# Fitting a minibinder to a Flammeovirga transposase

The target is a transposase IS200-like domain-containing protein from Flammeovirga. Its site sets acidic, basic and polar side chains close beside leucines and a tyrosine, across helices and loops. A binder must cover the oily parts without leaving nearby polar groups stripped of water and short of partners.

Target sequence: MTKSNNNLWVHVVWNTKYSREYFNQSLWKNYLNKLFFEISDEYKIQLYVVNGYTNHVHALIRLRGTQNIAAIVKYLKGKSSKMINEELGINHFNWQNGYYSCSVSPDRVKKVENYILNQWTKHSNQKLKDELKYFAFEDF

Starting binder, a helical minibinder of 91 residues: MSPEEAFRRLMRLRRELFRAIRRGDARRHRRILREIVRLLRGAGLNIPVALLFEAEGDDEEFLRLLEEYAENQPALRRVFRRGRRAIRRRR

Here is the predicted structure of the unmutated complex.
Amino acid sequence: MTKSNNNLWVHVVWNTKYSREYFNQSLWKNYLNKLFFEISDEYKIQLYVVNGYTNHVHALIRLRGTQNIAAIVKYLKGKSSKMINEELGINHFNWQNGYYSCSVSPDRVKKVENYILNQWTKHSNQKLKDELKYFAFEDF
Amino acid sequence: MSPEEAFRRLMRLRRELFRAIRRGDARRHRRILREIVRLLRGAGLNIPVALLFEAEGDDEEFLRLLEEYAENQPALRRVFRRGRRAIRRRR
């Protein structure tokens, strides 16, 4: 453990502009997951797991004592938007303004991790709508 | 570039893309992806980029998915059929 034993975990969620469906499971597996880990390495973000669905991103992050969640999300969204536009040729790709964040107690970290990993096995149209409402995406 | 030539190049680049992904070669992965996107734009092939990652290791299934995507786009379907036929002739 570090000298300052920080055990602070955050679950972050954000979606594409207008909830547009740009992604599929193969793009997540073969590109997006790696992209977010590369960004995290560059900005020294402790990203534990990242996954998502057709139009949104879930990330589980352990905070360093010197970091704030707003800055972390800004780096993840800003750099990924640039790379997606440049490398995938998706003209005018953009994230929706805002994000959801919630602290995660250490004993719940594994459950949240599993929830994030299983985005493609449990989504239905109704479950997706319920998830977006829970994270307050539709109140933008 | 002819549609047949564009498809042969696409299939080659796509195989190289997956090879780079398996090896964890991030620079090569991104370079190849940009080259594929430029190829498709230059050939007028409007293929969603997410589709490029389907059917890893199964070129025939990938070609079927392309024809399915173009189901209601007759000109695009004809290009894909010609491309699929040209790839089969090399076998």

Every structure and outcome here comes from prediction, and none from measurement. Each design edits the running best and is compared with it, beginning with the starting binder. Edited residues always belong to the binder.

## The charged and polar contacts

Design 1. What follows from changing arginine 30 to isoleucine? Arg30, on helix 2, forms salt bridges with target Glu38 and Glu87 and lies against the latter.

Result: The design is predicted to bind worse, with no reliable placement on the target. Isoleucine cannot pair with either carboxylate, which probably explains the loss.

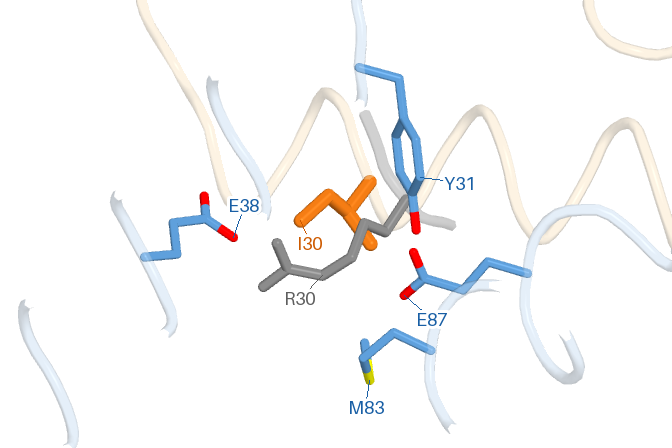
Arginine 30 to isoleucine, with the old side chain gray, the new one orange, and target Tyr31, Glu38, Met83 and Glu87 blue. In every panel, a dashed line is a polar contact in that particular model; the text goes by what most predictions agree on, which may be fewer bonds.

Design 2. How do alanine 50 to glutamate and glutamate 54 to aspartate fare together? Ala50, on helix 3, touches target Leu27 and makes a backbone hydrogen bond to target Asn24. Glu54, in the following loop, hydrogen-bonds to target Asn24 and Ser26.

Result: The pair is predicted to be damaging, and its position is uncertain. A charge beside the leucine or a shorter reach from the loop could be responsible.

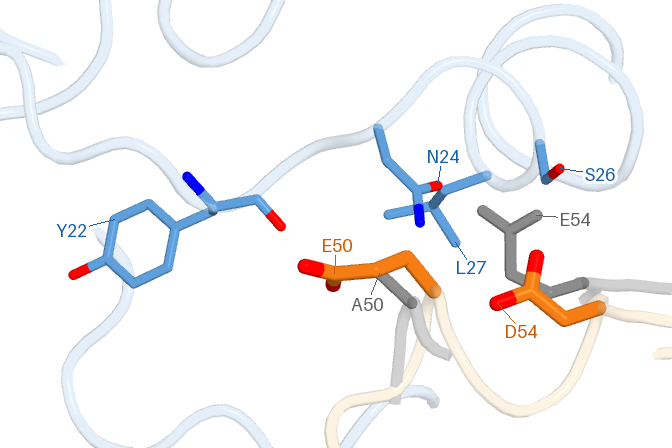
Alanine 50 to glutamate and glutamate 54 to aspartate, overlaid on the earlier pose near target Asn24, Ser26 and Leu27.

Design 3. What about histidine 29 to glutamine with phenylalanine 62 to glycine? His29, on helix 2, only grazes target Asn30 and Tyr31. Phe62, on helix 4, has no lasting target contact.

Result: This design is predicted to bind better and becomes the running best. Gln29 hydrogen-bonds to the backbone of target Asn30, while Gly62 stays out of contact. Elsewhere, binder Glu56 gains a salt bridge to target Lys29. Binder Val37 now touches target Gly89, binder Arg41 loses its bond to that glycine, and binder Ala50 leaves target Leu27. The flexible amide may help, but this comparison cannot separate the two edits.

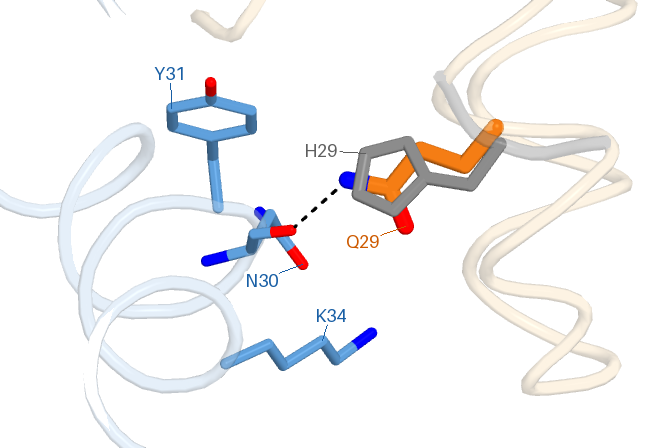
Histidine 29 to glutamine, beside target Asn30, Tyr31 and Lys34.

Design 4. What does glutamate 56 to serine do? This loop residue holds the salt bridge to target Lys29.

Result: Predicted binding is worse, and no dependable pose emerges. Serine is short and neutral, so losing the charge pair is a likely cause.

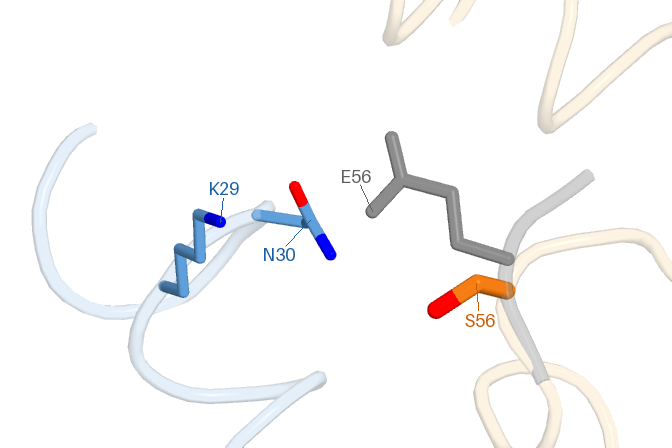
Glutamate 56 to serine, near target Lys29 and Asn30.

Design 5. What happens with arginine 41 to proline and glutamate 56 to aspartate? Arg41, on helix 2, brushes target Asn85, Gly89 and Asn91, while Glu56 pairs with target Lys29.

Result: The design is predicted to bind far worse and cannot be placed with confidence. Proline may distort the helix, and aspartate keeps the charge but may fall short of the lysine. Either could contribute.

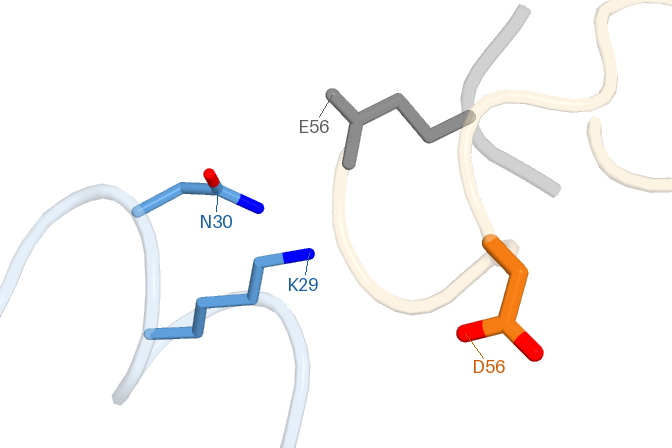
Glutamate 56 to aspartate, overlaid on the earlier pose near target Lys29 and Asn30.

## Around the target's Tyr31 and Lys34

Design 6. What comes of leucine 33 to alanine with phenylalanine 53 to glutamine? Leu33, on helix 2, rests on target Tyr31 and Leu88. Phe53, on helix 3, covers target Ser26, Leu27, Asn30 and Tyr31, and makes a backbone hydrogen bond to that serine.

Result: Together the edits are predicted to be severely damaging, leaving the pose unresolved. One shrinks a nonpolar side chain and the other replaces a ring with a polar amide, so the oily patch probably loses much of its cover.

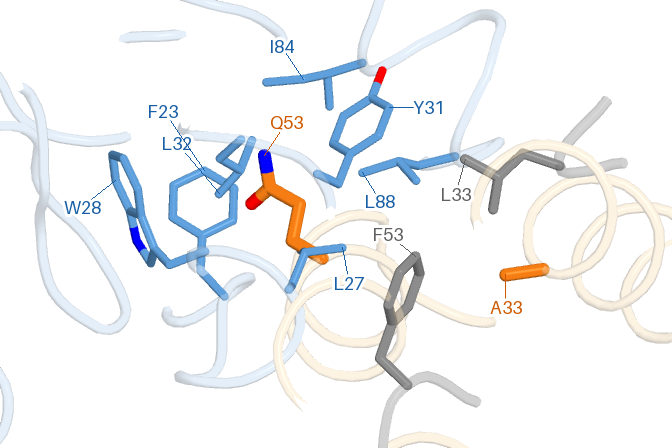
Leucine 33 to alanine and phenylalanine 53 to glutamine, overlaid on the earlier pose near target Leu27, Tyr31 and Leu88.

Design 7. How does alanine 26 to asparagine fare? Ala26, on helix 2, makes no steady contact with the target.

Result: The edit is predicted to be advantageous and joins the running best. Asn26 hydrogen-bonds to target Lys34, although binder Leu33 loses touch with target Leu88. The amide oxygen probably gives the lysine a partner that a methyl group cannot.

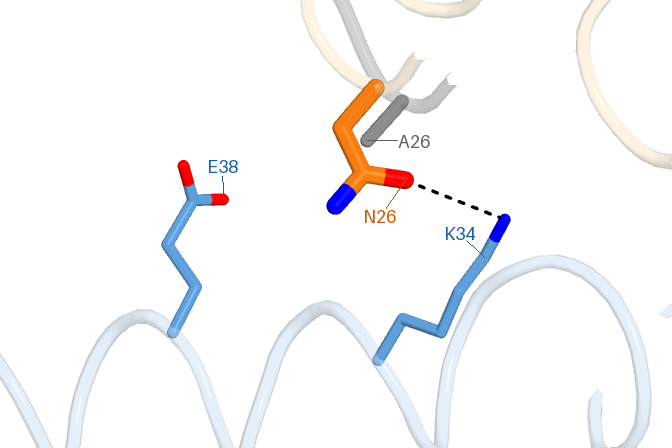
Alanine 26 to asparagine, near target Lys34 and Glu38.

Design 8. What is the effect of changing glutamine 29 to histidine, the original residue? Gln29 now hydrogen-bonds both to target Lys34 and to the backbone of target Asn30.

Result: The reversal is predicted to bind worse. His29 leans on target Tyr31 but makes neither bond. This single edit suggests that glutamine contributed to the gain in design 3.

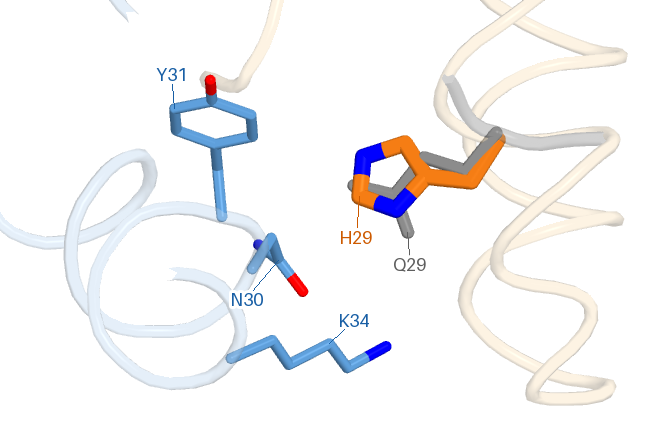
Glutamine 29 to histidine, beside target Asn30, Tyr31 and Lys34.

Design 9. What about arginine 30 to asparagine with glutamate 54 to histidine? Arg30 bridges target Glu38 and Glu87. Glu54 lies against target Asn24 and hydrogen-bonds to it.

Result: Far worse binding is predicted, with no trustworthy pose. Asparagine lacks arginine's charge and reach, a deficit shared with design 1, but the histidine may also do harm.

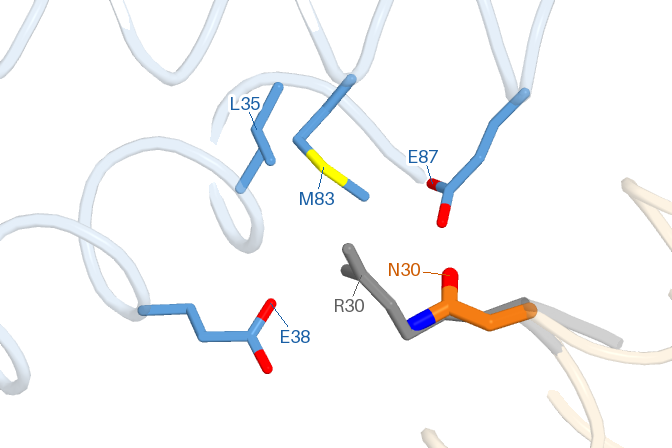
Arginine 30 to asparagine, overlaid on the earlier pose near target Glu38, Met83 and Glu87.

Design 10. What does glutamine 29 to glutamate do? The existing amide links target Lys34 and the backbone of target Asn30.

Result: The edit is predicted to be very damaging, and the binder's placement becomes uncertain. Glutamate has nearly the same shape and might be expected to suit a lysine, but it cannot donate a hydrogen bond. If the backbone partner is a carbonyl oxygen, a carboxylate would repel it.

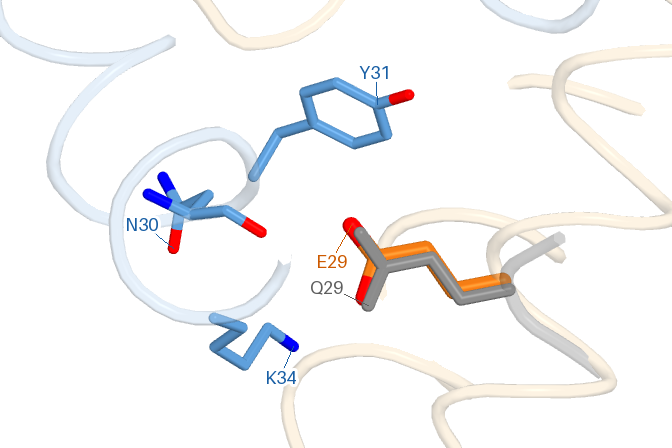
Glutamine 29 to glutamate, overlaid on the earlier pose near target Asn30, Tyr31 and Lys34.

Design 11. How do valine 37 to leucine and phenylalanine 53 to methionine fare? Val37, on helix 2, sits against target Glu87, Leu88 and Gly89. Phe53 spans target Ser26, Leu27, Asn30 and Tyr31.

Result: This design is predicted to bind far worse. Leu37 touches only target Gly89. Met53 keeps the backbone bond to target Ser26 but packs only against target Leu27, which binder Ala50 also touches again. Both replacements are nonpolar, so shape seems to matter, though the blame cannot be divided.

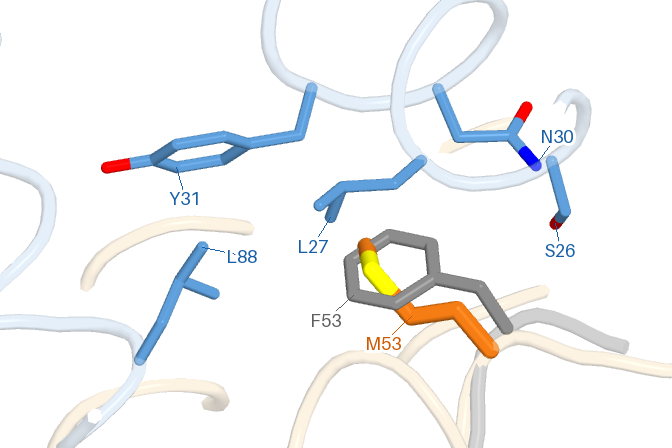
Phenylalanine 53 to methionine, among target Ser26, Leu27, Asn30, Tyr31 and Leu88.

Design 12. What follows from glutamine 29 to tyrosine? Gln29 bonds to target Lys34 and the target Asn30 backbone.

Result: The prediction is for much worse binding. Tyr29 keeps the backbone bond and rests on target Tyr31, and binder Leu33 regains target Leu88, but the bond from position 29 to the lysine disappears. Extra packing apparently cannot replace it, although the contacts do not explain why tyrosine costs more than histidine.

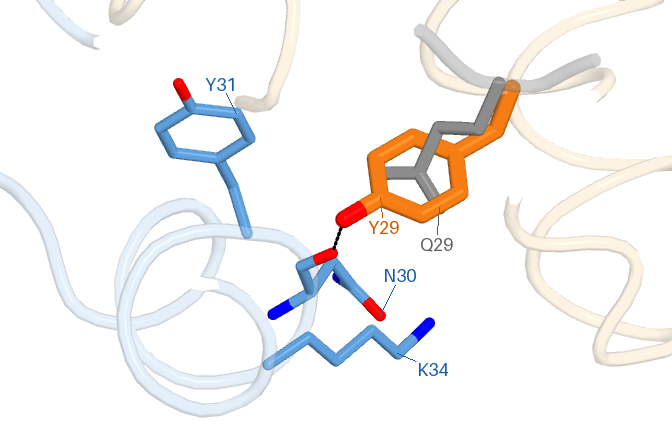
Glutamine 29 to tyrosine, beside target Asn30, Tyr31 and Lys34.

Design 13. What happens with asparagine 26 to glycine? Asn26 hydrogen-bonds to target Lys34.

Result: Gly26 is predicted to be damaging. It has no steady target contact, though binder Leu33 again meets target Leu88. Like alanine, glycine offers the lysine no side-chain partner, and it may also loosen the helix.

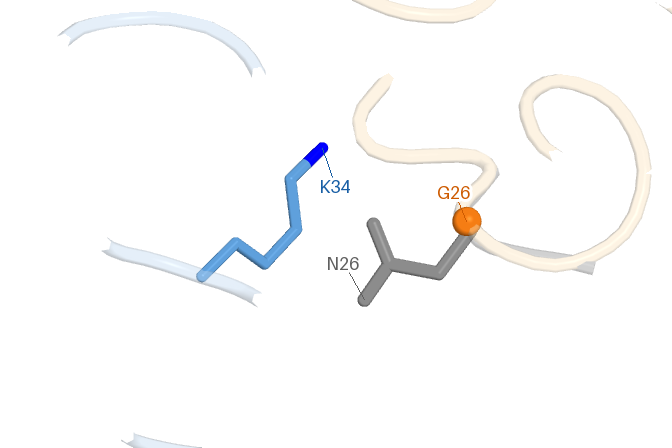
Asparagine 26 to glycine, beside target Lys34.

Design 14. What comes of glutamine 29 to asparagine with glutamate 54 to aspartate? Gln29 bonds to target Asn30 and Lys34, while Glu54 both bonds to and lies against target Asn24.

Result: The shortened pair is predicted to bind worse. Asn29 loses both bonds and merely skims the target lysine. Asp54 keeps its bond but loses its packing. Each edit preserves the functional group and removes one carbon, so reach probably matters at one position or both.

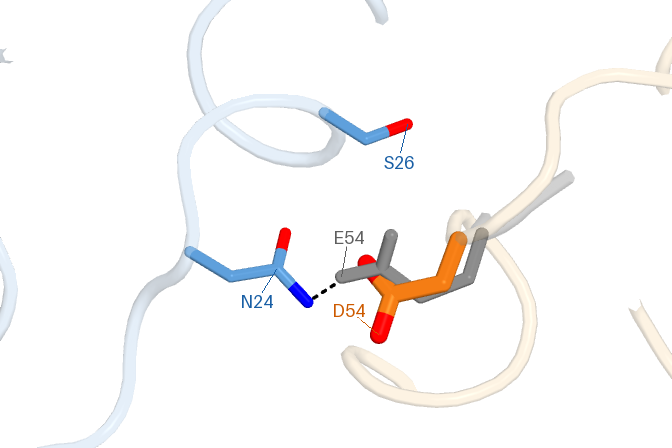
Glutamate 54 to aspartate, near target Asn24 and Ser26.

## Nonpolar residues on binder helices 1 and 2

Design 15. How does phenylalanine 18 to tryptophan fare? Phe18, on helix 1, has no lasting contact with the target.

Result: The design is predicted to bind better and takes over as the running best. Trp18 packs against target Asn30. Its larger ring system probably spans a gap that phenylalanine leaves open.

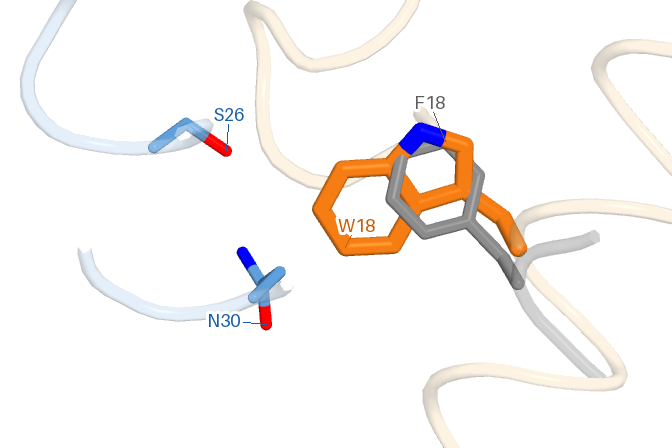
Phenylalanine 18 to tryptophan, near target Ser26 and Asn30.

Design 16. What does leucine 33 to phenylalanine do? Leu33 now lies against target Tyr31 and Glu87.

Result: The edit is predicted to be highly damaging, and no convincing pose is found. A bulky, rigid ring may crowd a space that leucine already fills.

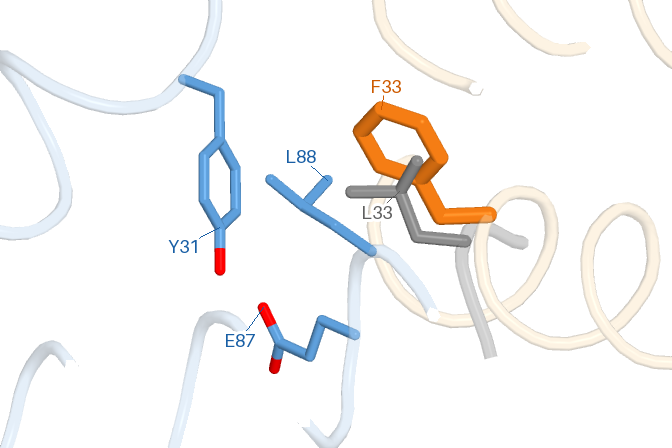
Leucine 33 to phenylalanine, among target Tyr31, Glu87 and Leu88.

Design 17. What about isoleucine 32 to valine? Ile32, on helix 2, makes no steady target contact.

Result: The edit is predicted to be tolerated, with binding about the same, and is not carried forward. Val32 also stays clear of the target, so the missing carbon probably matters little.

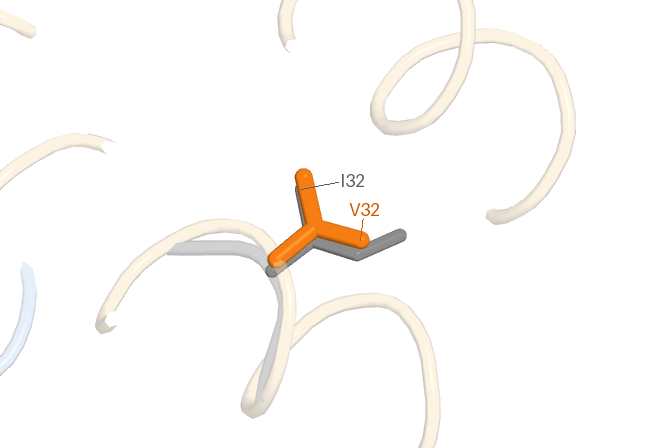
Isoleucine 32 to valine, with no target residue close enough to draw.

## The whole interface

The overall best is design 15, which is predicted to bind far better than the start, with a confidently modelled interface. It carries phenylalanine 18 to tryptophan, alanine 26 to asparagine, histidine 29 to glutamine and phenylalanine 62 to glycine. The last of these is never tested alone.

Final binder: MSPEEAFRRLMRLRRELWRAIRRGDNRRQRRILREIVRLLRGAGLNIPVALLFEAEGDDEEGLRLLEEYAENQPALRRVFRRGRRAIRRRR

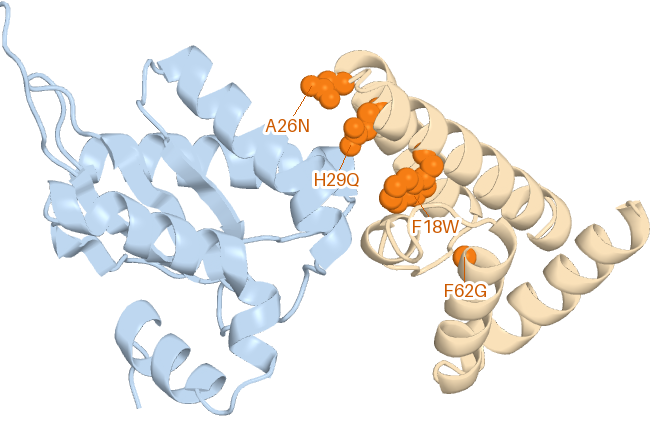
The final complex, with the target pale blue, the binder pale orange and the side chains that differ from the start as orange spheres.

## What this target wants from a binder

The predictions favor a long, positive side chain at binder position 30, facing target Glu38 and Glu87, and neutral amides around target Lys34. Asparagine suits binder position 26, while position 29 does best with glutamine, which also reaches the target Asn30 backbone.

For packing, they favor binder Trp18 against target Asn30 and binder Leu33 against target Tyr31 and Glu87. Binder Phe53, Val37 and Glu54 appear worth keeping, though each is only edited alongside another residue. Glutamate is also preferred at binder position 56, even though its salt bridge is not among the final modelled contacts. Binder Ile21, Arg34 and Val49 touch the target but remain untested.

The predictions argue against removing the charge at binder position 30 or 56, placing an acid or a ring at 29, and enlarging 33 to phenylalanine. Shortening the polar contacts and putting proline in helix 2 also look unfavorable, although that evidence comes largely from paired edits.